The target is an HTH domain-containing protein from Eubacteriales.

Target sequence: MTKETISRYLENGCKGHKNVVSSRELERALGISGNELRRHINRLRRGTVPIAADQRGYYYAETAAEVYATIRSLEKMRSGLDAAISGLERALEKFGE

Starting binder sequence: SLLAAVNRIVEGLSASMFNQIAQAEARYKAKGDEGDPLAYVREVFDIMNNGLRAIREALNAIEAKHGDDEEVASLVNYYYEILENLEELVRRAQ

Co-folded model of the target and the binder:
């Protein structure tokens, strides 16, 4: 099962935030595990395929807002950890002085 | 609801991790020139790794118990995606 099959499935039937498909439905339709699905989604996103996600599942983004909404939901906790890591880097810089 | 409970569990574990990080920073800053920056860095990475592991264990338990509920499975998958990105971020920073 390839990431191109997932992309085609979403693009053909799951466009826009009102046409979300659950992870379980994708797993059943494509005969893959949750781990495999997430791995393929990551590869597709790195290849610039606009796969959006929320608490309900996945969809093919139709708007920049939907892409940015997905990015923003992932960024909340990431931002907190990034800020903490930056603080650690500053502490080490002072140590080197 | 069950979905709300899942959200509360994940949010609570996340908040606990960030609160521990904030407390570690406050203790380090309170020491001034006597603070040990290497010990501080080690402590914060331990908090991050332990916090992410706790969230993963909670998601695993939720999926094991309630994974037949399709809405729960979707929410758990959503959190697994977030968690995997955060684990990568922390690993690369170490």
């Amino acid at each position: 099962m390839t990431k191109e099959t997932i992309s085609r499935y979403l693009e053909n039937g799951c466009k826009g935030h009102k046409n979300v498909v659950s992870s379980r439905e994708l797993e059943r339709a494509l005969g893959i595990s949750g781990n495999e699905l997430r791995r393929h989604i990551n590869r597709l996103r790195r290849g610039t395929v606009p796969i959006a996600a929320d608490q309900r599942g996945y969809y093919y983004a139709e708007t920049a807002a939907e892409v940015y909404a997905t990015i923003r939901s992932l960024e909340k906790m990431r931002s907190g950890l990034d800020a903490a890591i930056s603080g650690l880097e500053r502490a080490l810089e002072k140590f080197g002085e | 609801s069950l979905l709300a409970a899942v959200n509360r569990i994940v949010e609570g574990l996340s908040a606990s991790m960030f609160n521990q990080i904030a407390q570690a920073e406050a203790r380090y800053k309170a020491k001034g020139d006597e603070g040990d920056p290497l010990a501080y860095v080690r402590e914060v990475f331990d908090i991050m790794n332990n916090g992410l592991r706790a969230i993963r264990e909670a998601l695993n338990a939720i999926e094991a118990k309630h994974g037949d509920d399709e809405e729960v499975a979707s929410l758990v998958n959503y959190y697994y995606e977030i968690l995997e990105n955060l684990e990568e971020l922390v690993r690369r920073a170490q």

All structures and effects on binding described here are computed predictions, not measurements.

The first round tests Phe18Tyr in helix 1 of the binder, and the variant ranks about level with the starting design. Both rings lie against target Gly80 and Leu81, and the tyrosine adds hydrogen bonds to the backbone of target Met77 and Leu81. These bonds may only repay the cost of taking a hydroxyl group out of water. Phe18 stays.

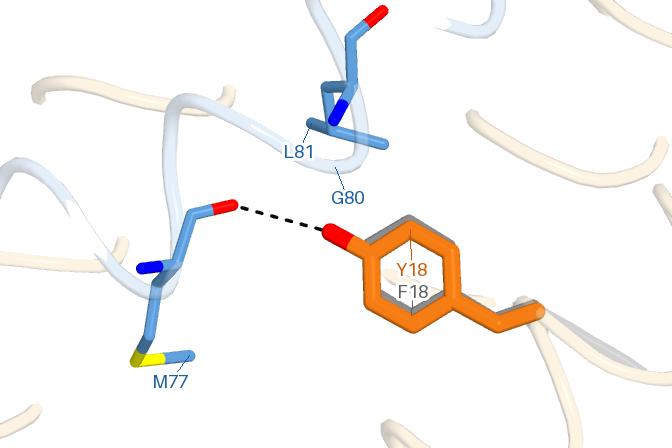
Phe18Tyr beside target Met77, Gly80 and Leu81, with the old side chain in gray, the new one in orange and the target's residues in blue. Only one of the repeated predictions is pictured each time, with dashes for its possible hydrogen bonds; a bond that most other predictions lack is treated as absent in the text.

Phe45Val, in binder helix 2, ranks far lower than the starting design. The phenylalanine rests on target Leu88, whereas the valine variant cannot be placed on the target with confidence. Valine is shorter and less suited to a helix, so it plausibly leaves a gap in the hydrophobic packing, although no reliable structure shows this.

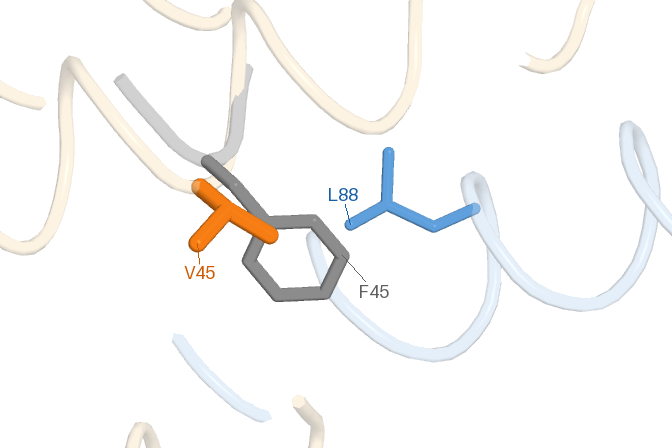
Phe45Val, shown with target Leu88.

Further along the same helix, Glu63Asp leaves the ranking essentially unchanged. Either acid forms a salt bridge with target Arg24, which suggests that this pairing tolerates a side chain shorter by one methylene group. The binder keeps Glu63.

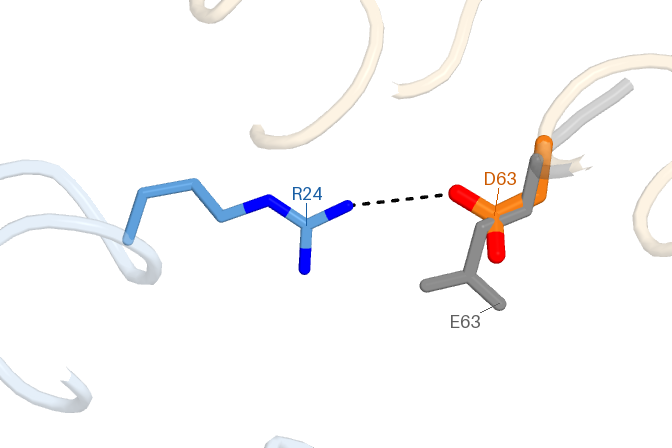
Glu63Asp next to target Arg24.

The next round reverses a charge in binder helix 3 with Glu70Arg, and the design ranks lower. Glutamate forms a hydrogen bond to target Ser22 and a salt bridge to target Arg28. Arginine instead leans on Ser22 and pairs with target Glu25, while binder Met17 loses its contact with target Leu81. With target Arg24 and Arg28 both nearby, a negative charge probably suits this site better, even though a positive one finds a partner. Glu70 is retained.

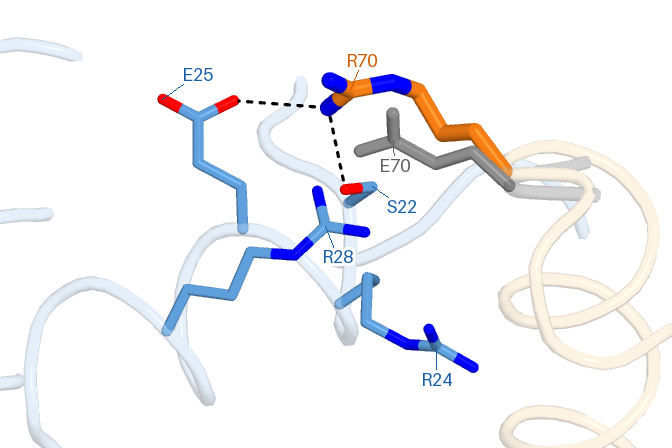
Glu70Arg among target Ser22, Arg24, Glu25 and Arg28.

With Asn77Ser, also in helix 3, the binder falls far below the starting design. The asparagine sits against target Ser23 and Arg38 and hydrogen-bonds to target Arg38 and Tyr58. No dependable arrangement of the complex emerges for the serine variant. A likely reason is that a short hydroxyl side chain cannot match the reach and bonding geometry of the amide, and the mutation is discarded.

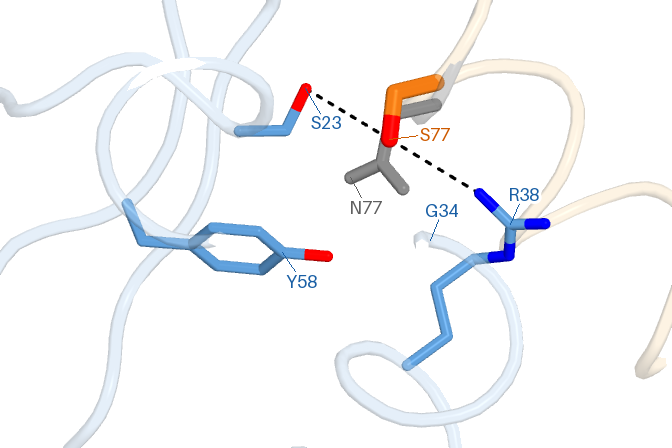
Asn77Ser with target Ser23, Gly34, Arg38 and Tyr58.

Val44Phe enlarges a side chain in binder helix 2 and ranks far lower. Valine touches target Leu88, but with phenylalanine in its place the binder's position on the target becomes uncertain. The ring may be too large for the space between the helices. Read alongside Phe45Val, this suggests that the surface around Leu88 requires a close match in size as well as hydrophobic character.

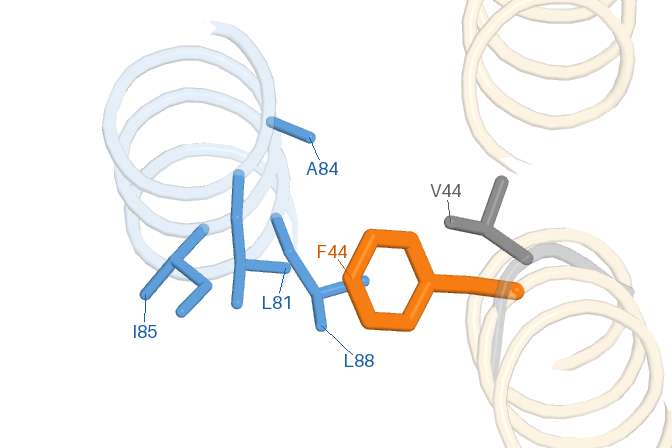
Val44Phe facing target Leu81, Ala84, Ile85 and Leu88.

Near the binder's C terminus, Ala93Tyr ranks lower, so the starting sequence is still the best design so far. Tyrosine keeps the contact that alanine makes with target Ile85. Elsewhere, binder Glu84 gains packing against target Arg38, but binder Met17 separates from target Leu81, and binder Met48 from target Ala84 and Ile85. The bulky ring may hold the hydrophobic surfaces a little apart.

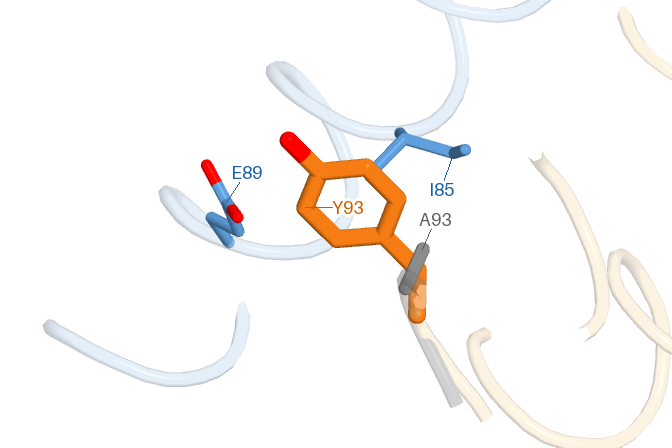
Ala93Tyr near target Ile85 and Glu89.

Ser14Glu, in binder helix 1, ranks higher and becomes the best design so far. Serine and glutamate both lie against target Met77, and the new acid forms no salt bridge. Farther away, binder Glu84 gains packing against target Arg38, and binder Glu70 loses its hydrogen bond to target Ser22. These contacts do not clearly explain the improvement, though glutamate's greater tendency to form a helix may contribute.

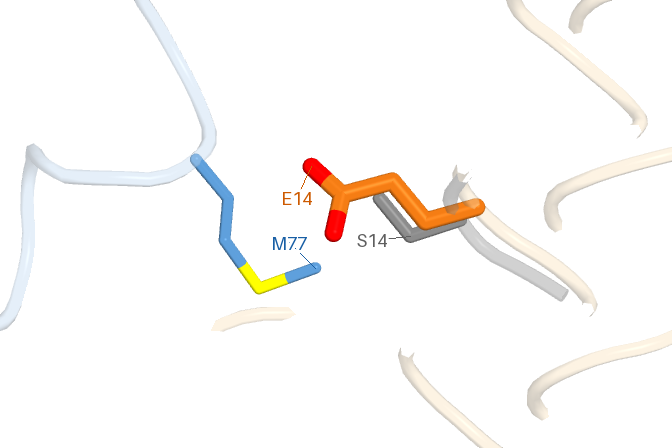
Ser14Glu alongside target Met77.

Added to the Glu14 design, Tyr78Phe in helix 3 raises the ranking and is carried forward. The tyrosine meets target Asp54 and Gln55. Phenylalanine keeps those contacts and also reaches target Ala53 and Ser73. Without a hydroxyl that needs water or a bonding partner, the ring can presumably settle more closely between the target strand bearing Ala53 and the helix bearing Ser73.

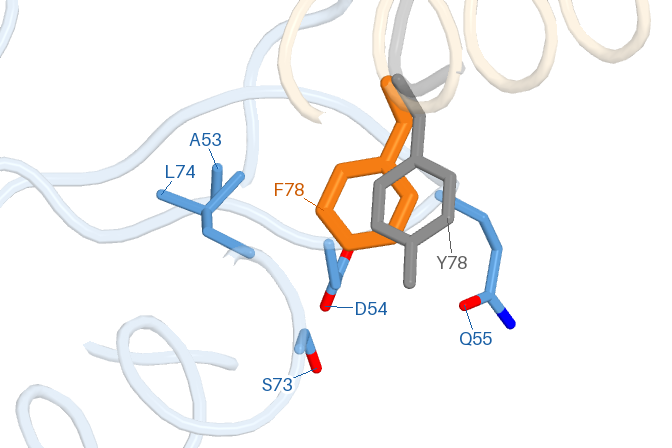
Tyr78Phe with target Ala53, Asp54, Gln55, Ser73 and Leu74.

In the following round, Tyr80Gln ranks lower than the best design so far. The tyrosine, in binder helix 3, lies along target Arg38. Glutamine still touches that arginine and adds a hydrogen bond to it, but binder Glu81 stops packing against it. An aromatic face can interact favorably with a flat, positively charged guanidinium group, and the new hydrogen bond may be a poor exchange for that.

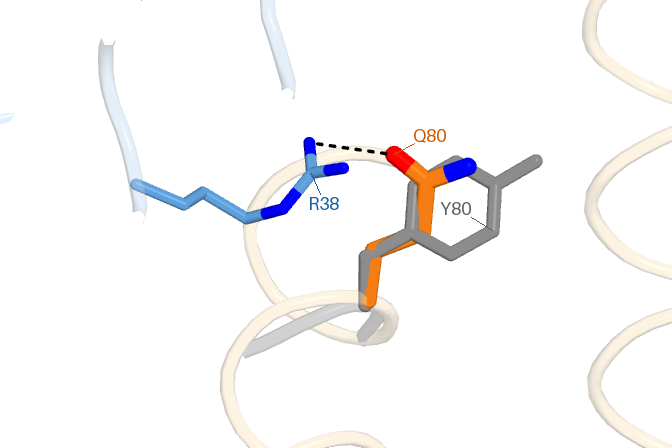
Tyr80Gln beside target Arg38.

Tyr80Trp puts a larger ring system at the same position and also ranks lower. Tryptophan rests on target Arg38 as tyrosine does, and nothing else is gained or lost, so the contacts leave the drop unexplained. Aromatic character alone is apparently insufficient, and tyrosine's particular size or its hydroxyl may matter. The binder keeps Tyr80.

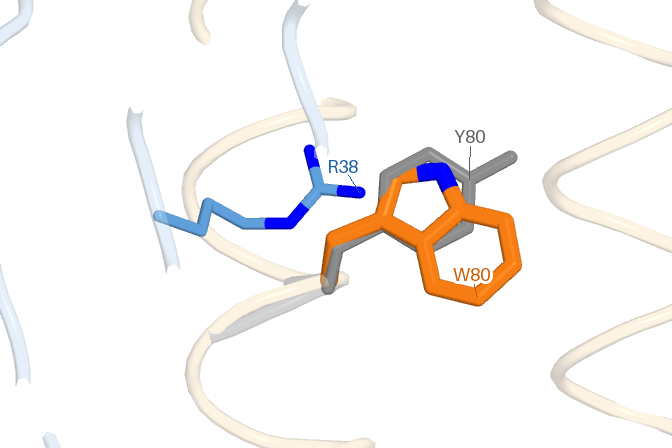
Tyr80Trp beside target Arg38.

The double mutation Leu75His/Leu86Gly, with both sites in binder helix 3, ranks far higher and becomes the best design so far, retaining Glu14 and Phe78. Histidine preserves the backbone-to-backbone hydrogen bond that Leu75 makes with target Gln55 and adds packing against that residue. Binder Leu86 presses on target Met77, Arg78 and Leu81, whereas glycine only grazes Arg78 and Leu81. New contacts appear elsewhere: binder Phe45 reaches target Ile85, binder Phe78 reaches target Leu74, and binder Asn85 hydrogen-bonds to the backbone of that same leucine.

Replacing an interface leucine with glycine usually costs both packing and helix stability. Here, removing the side chain may let the binder approach the target helix more closely. Because the mutations arrive together, however, this round cannot assign the gain to either.

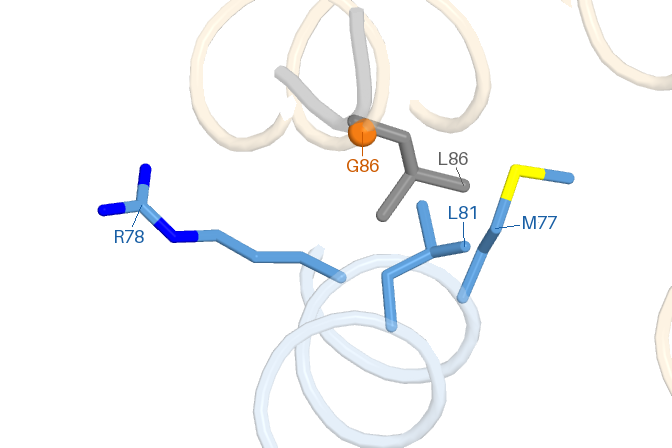
Leu86Gly opposite target Met77, Arg78 and Leu81.

On this background, Glu81Tyr in helix 3 lowers the ranking and is not kept. Glutamate touches target Arg38, Tyr58 and Leu74, forms a salt bridge with target Arg45 and hydrogen-bonds to Tyr58. Tyrosine spreads over target Arg38, Ile41, Asn42, Ala53 and Leu74 and hydrogen-bonds to Asn42 and Arg45, but gives up the salt bridge and the bond to Tyr58.

The wider interface shifts too. Binder Ile21 and Leu52 gain contacts with target Ala84 and Met77, respectively, while binder Phe45 and Glu70 lose their packing against target Ile85 and Arg24. Binder Ser74 also loses its hydrogen bond to the backbone of target Arg56. The ring's broader footprint seems not to compensate for these losses and for the missing negative charge between two arginines.

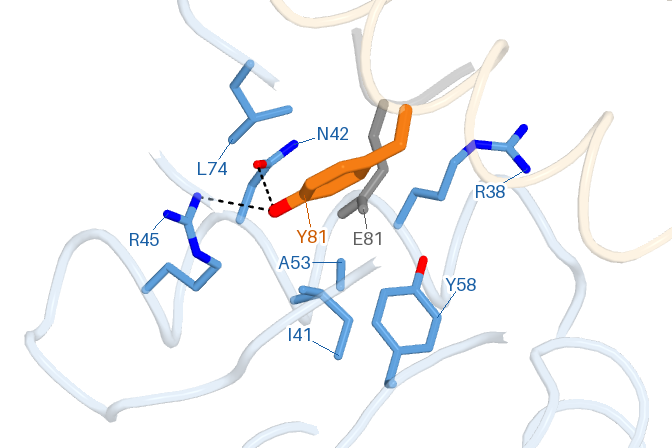
Glu81Tyr amid target Arg38, Ile41, Asn42, Arg45, Ala53, Tyr58 and Leu74.

His75Asn ranks on a par with the best design so far, which stays as it is. Like histidine, asparagine lies against target Gln55 and keeps the main-chain hydrogen bond to it. Binder Phe18 gains a contact with target Met77, and binder Ser74 a hydrogen bond to the backbone of target Ser23, without evident benefit. The imidazole ring appears dispensable.

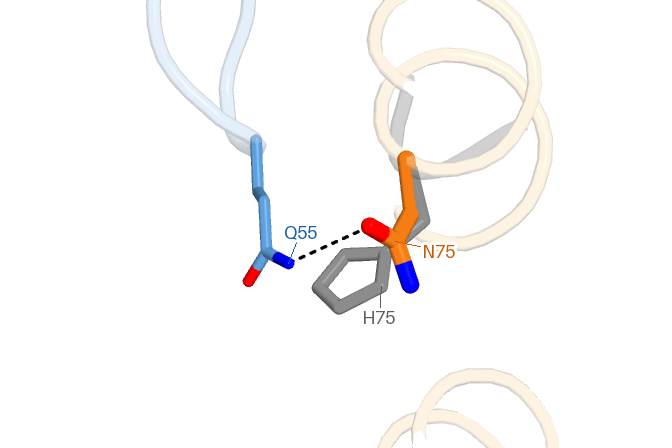
His75Asn next to target Gln55.

Trimming the same side chain with His75Ala makes no appreciable difference to the ranking, and His75 remains. Alanine still touches target Gln55 and maintains the backbone bond. Binder Asn7 and Tyr79 gain hydrogen bonds to Gln55, binder Leu52 reaches target Leu81, and binder Glu84 loses its packing against target Arg38. The tolerance is consistent with an interaction made chiefly through the main chain.

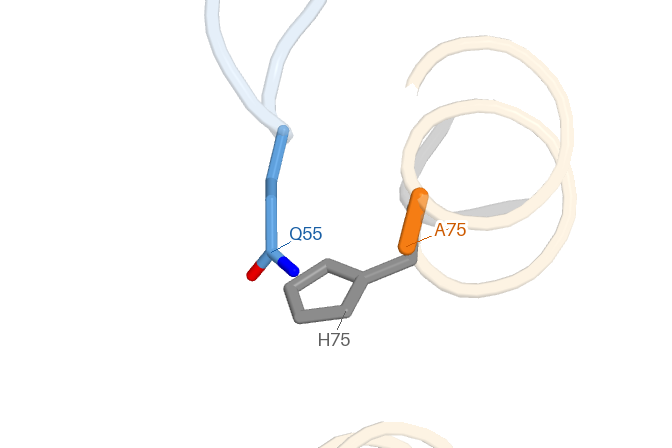
His75Ala next to target Gln55.

His75Thr likewise ranks about the same and is not adopted. Threonine only brushes target Gln55, the backbone hydrogen bond disappears, and binder Phe78 loses contact with target Ser73. Even that hydrogen bond therefore seems inessential. Since histidine, asparagine, alanine and threonine perform alike, Leu86Gly is the more likely source of the double mutation's gain, although a benefit from simply removing Leu75 cannot be excluded.

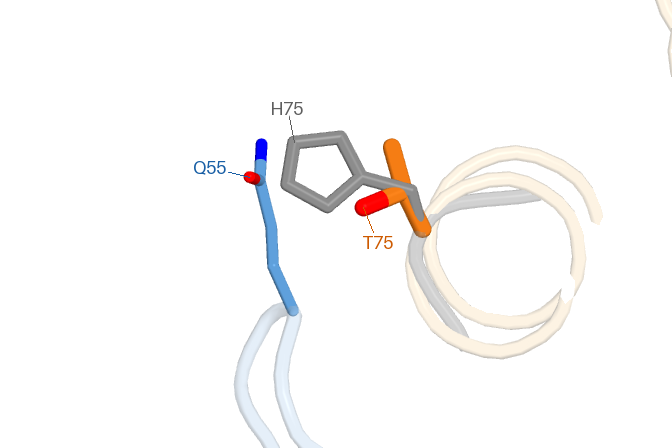
His75Thr next to target Gln55.

The best design overall is Ser14Glu/Leu75His/Tyr78Phe/Leu86Gly. It ranks far higher than the starting design, and its interface is predicted with confidence.

Final binder sequence: SLLAAVNRIVEGLEASMFNQIAQAEARYKAKGDEGDPLAYVREVFDIMNNGLRAIREALNAIEAKHGDDEEVASHVNFYYEILENGEELVRRAQ

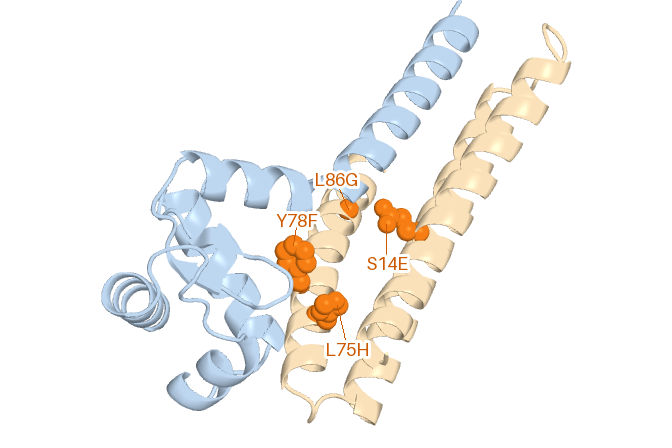
The whole final complex, with the target in pale blue, the binder in pale orange and the side chains that differ from the start as orange spheres.

Taken together, the predictions favor a binder that fits closely along the largely hydrophobic helical surface running from target Leu74 to Phe95. Binder Met17, Phe18, Tyr40, Val41, Val44, Phe45, Met48 and Leu89 cover much of it. Size appears to matter at the individual sites: a large ring is favored over valine at binder position 45, a compact side chain over a ring at 44 and 93, and phenylalanine over tyrosine at 78. Glycine at 86 probably helps by making room. Glutamate is preferred to serine at 14, for reasons that remain unclear.

At the target's arginine-rich surface, the predictions favor acids and well-placed polar groups. The binder does best with glutamate at 70 for target Arg28, glutamate at 81 for target Arg45 and Tyr58, asparagine at 77 for target Arg38 and Tyr58, and tyrosine at 80 against Arg38. Either acid serves at binder position 63, and position 75 accepts varied side chains. The changes to avoid are reversing the charge at 70, trading the acid at 81 for a ring, shortening Phe45 or Asn77, replacing Tyr80 with glutamine or tryptophan, and adding bulk at 44 or 93, even when the substitute offers a new contact of its own.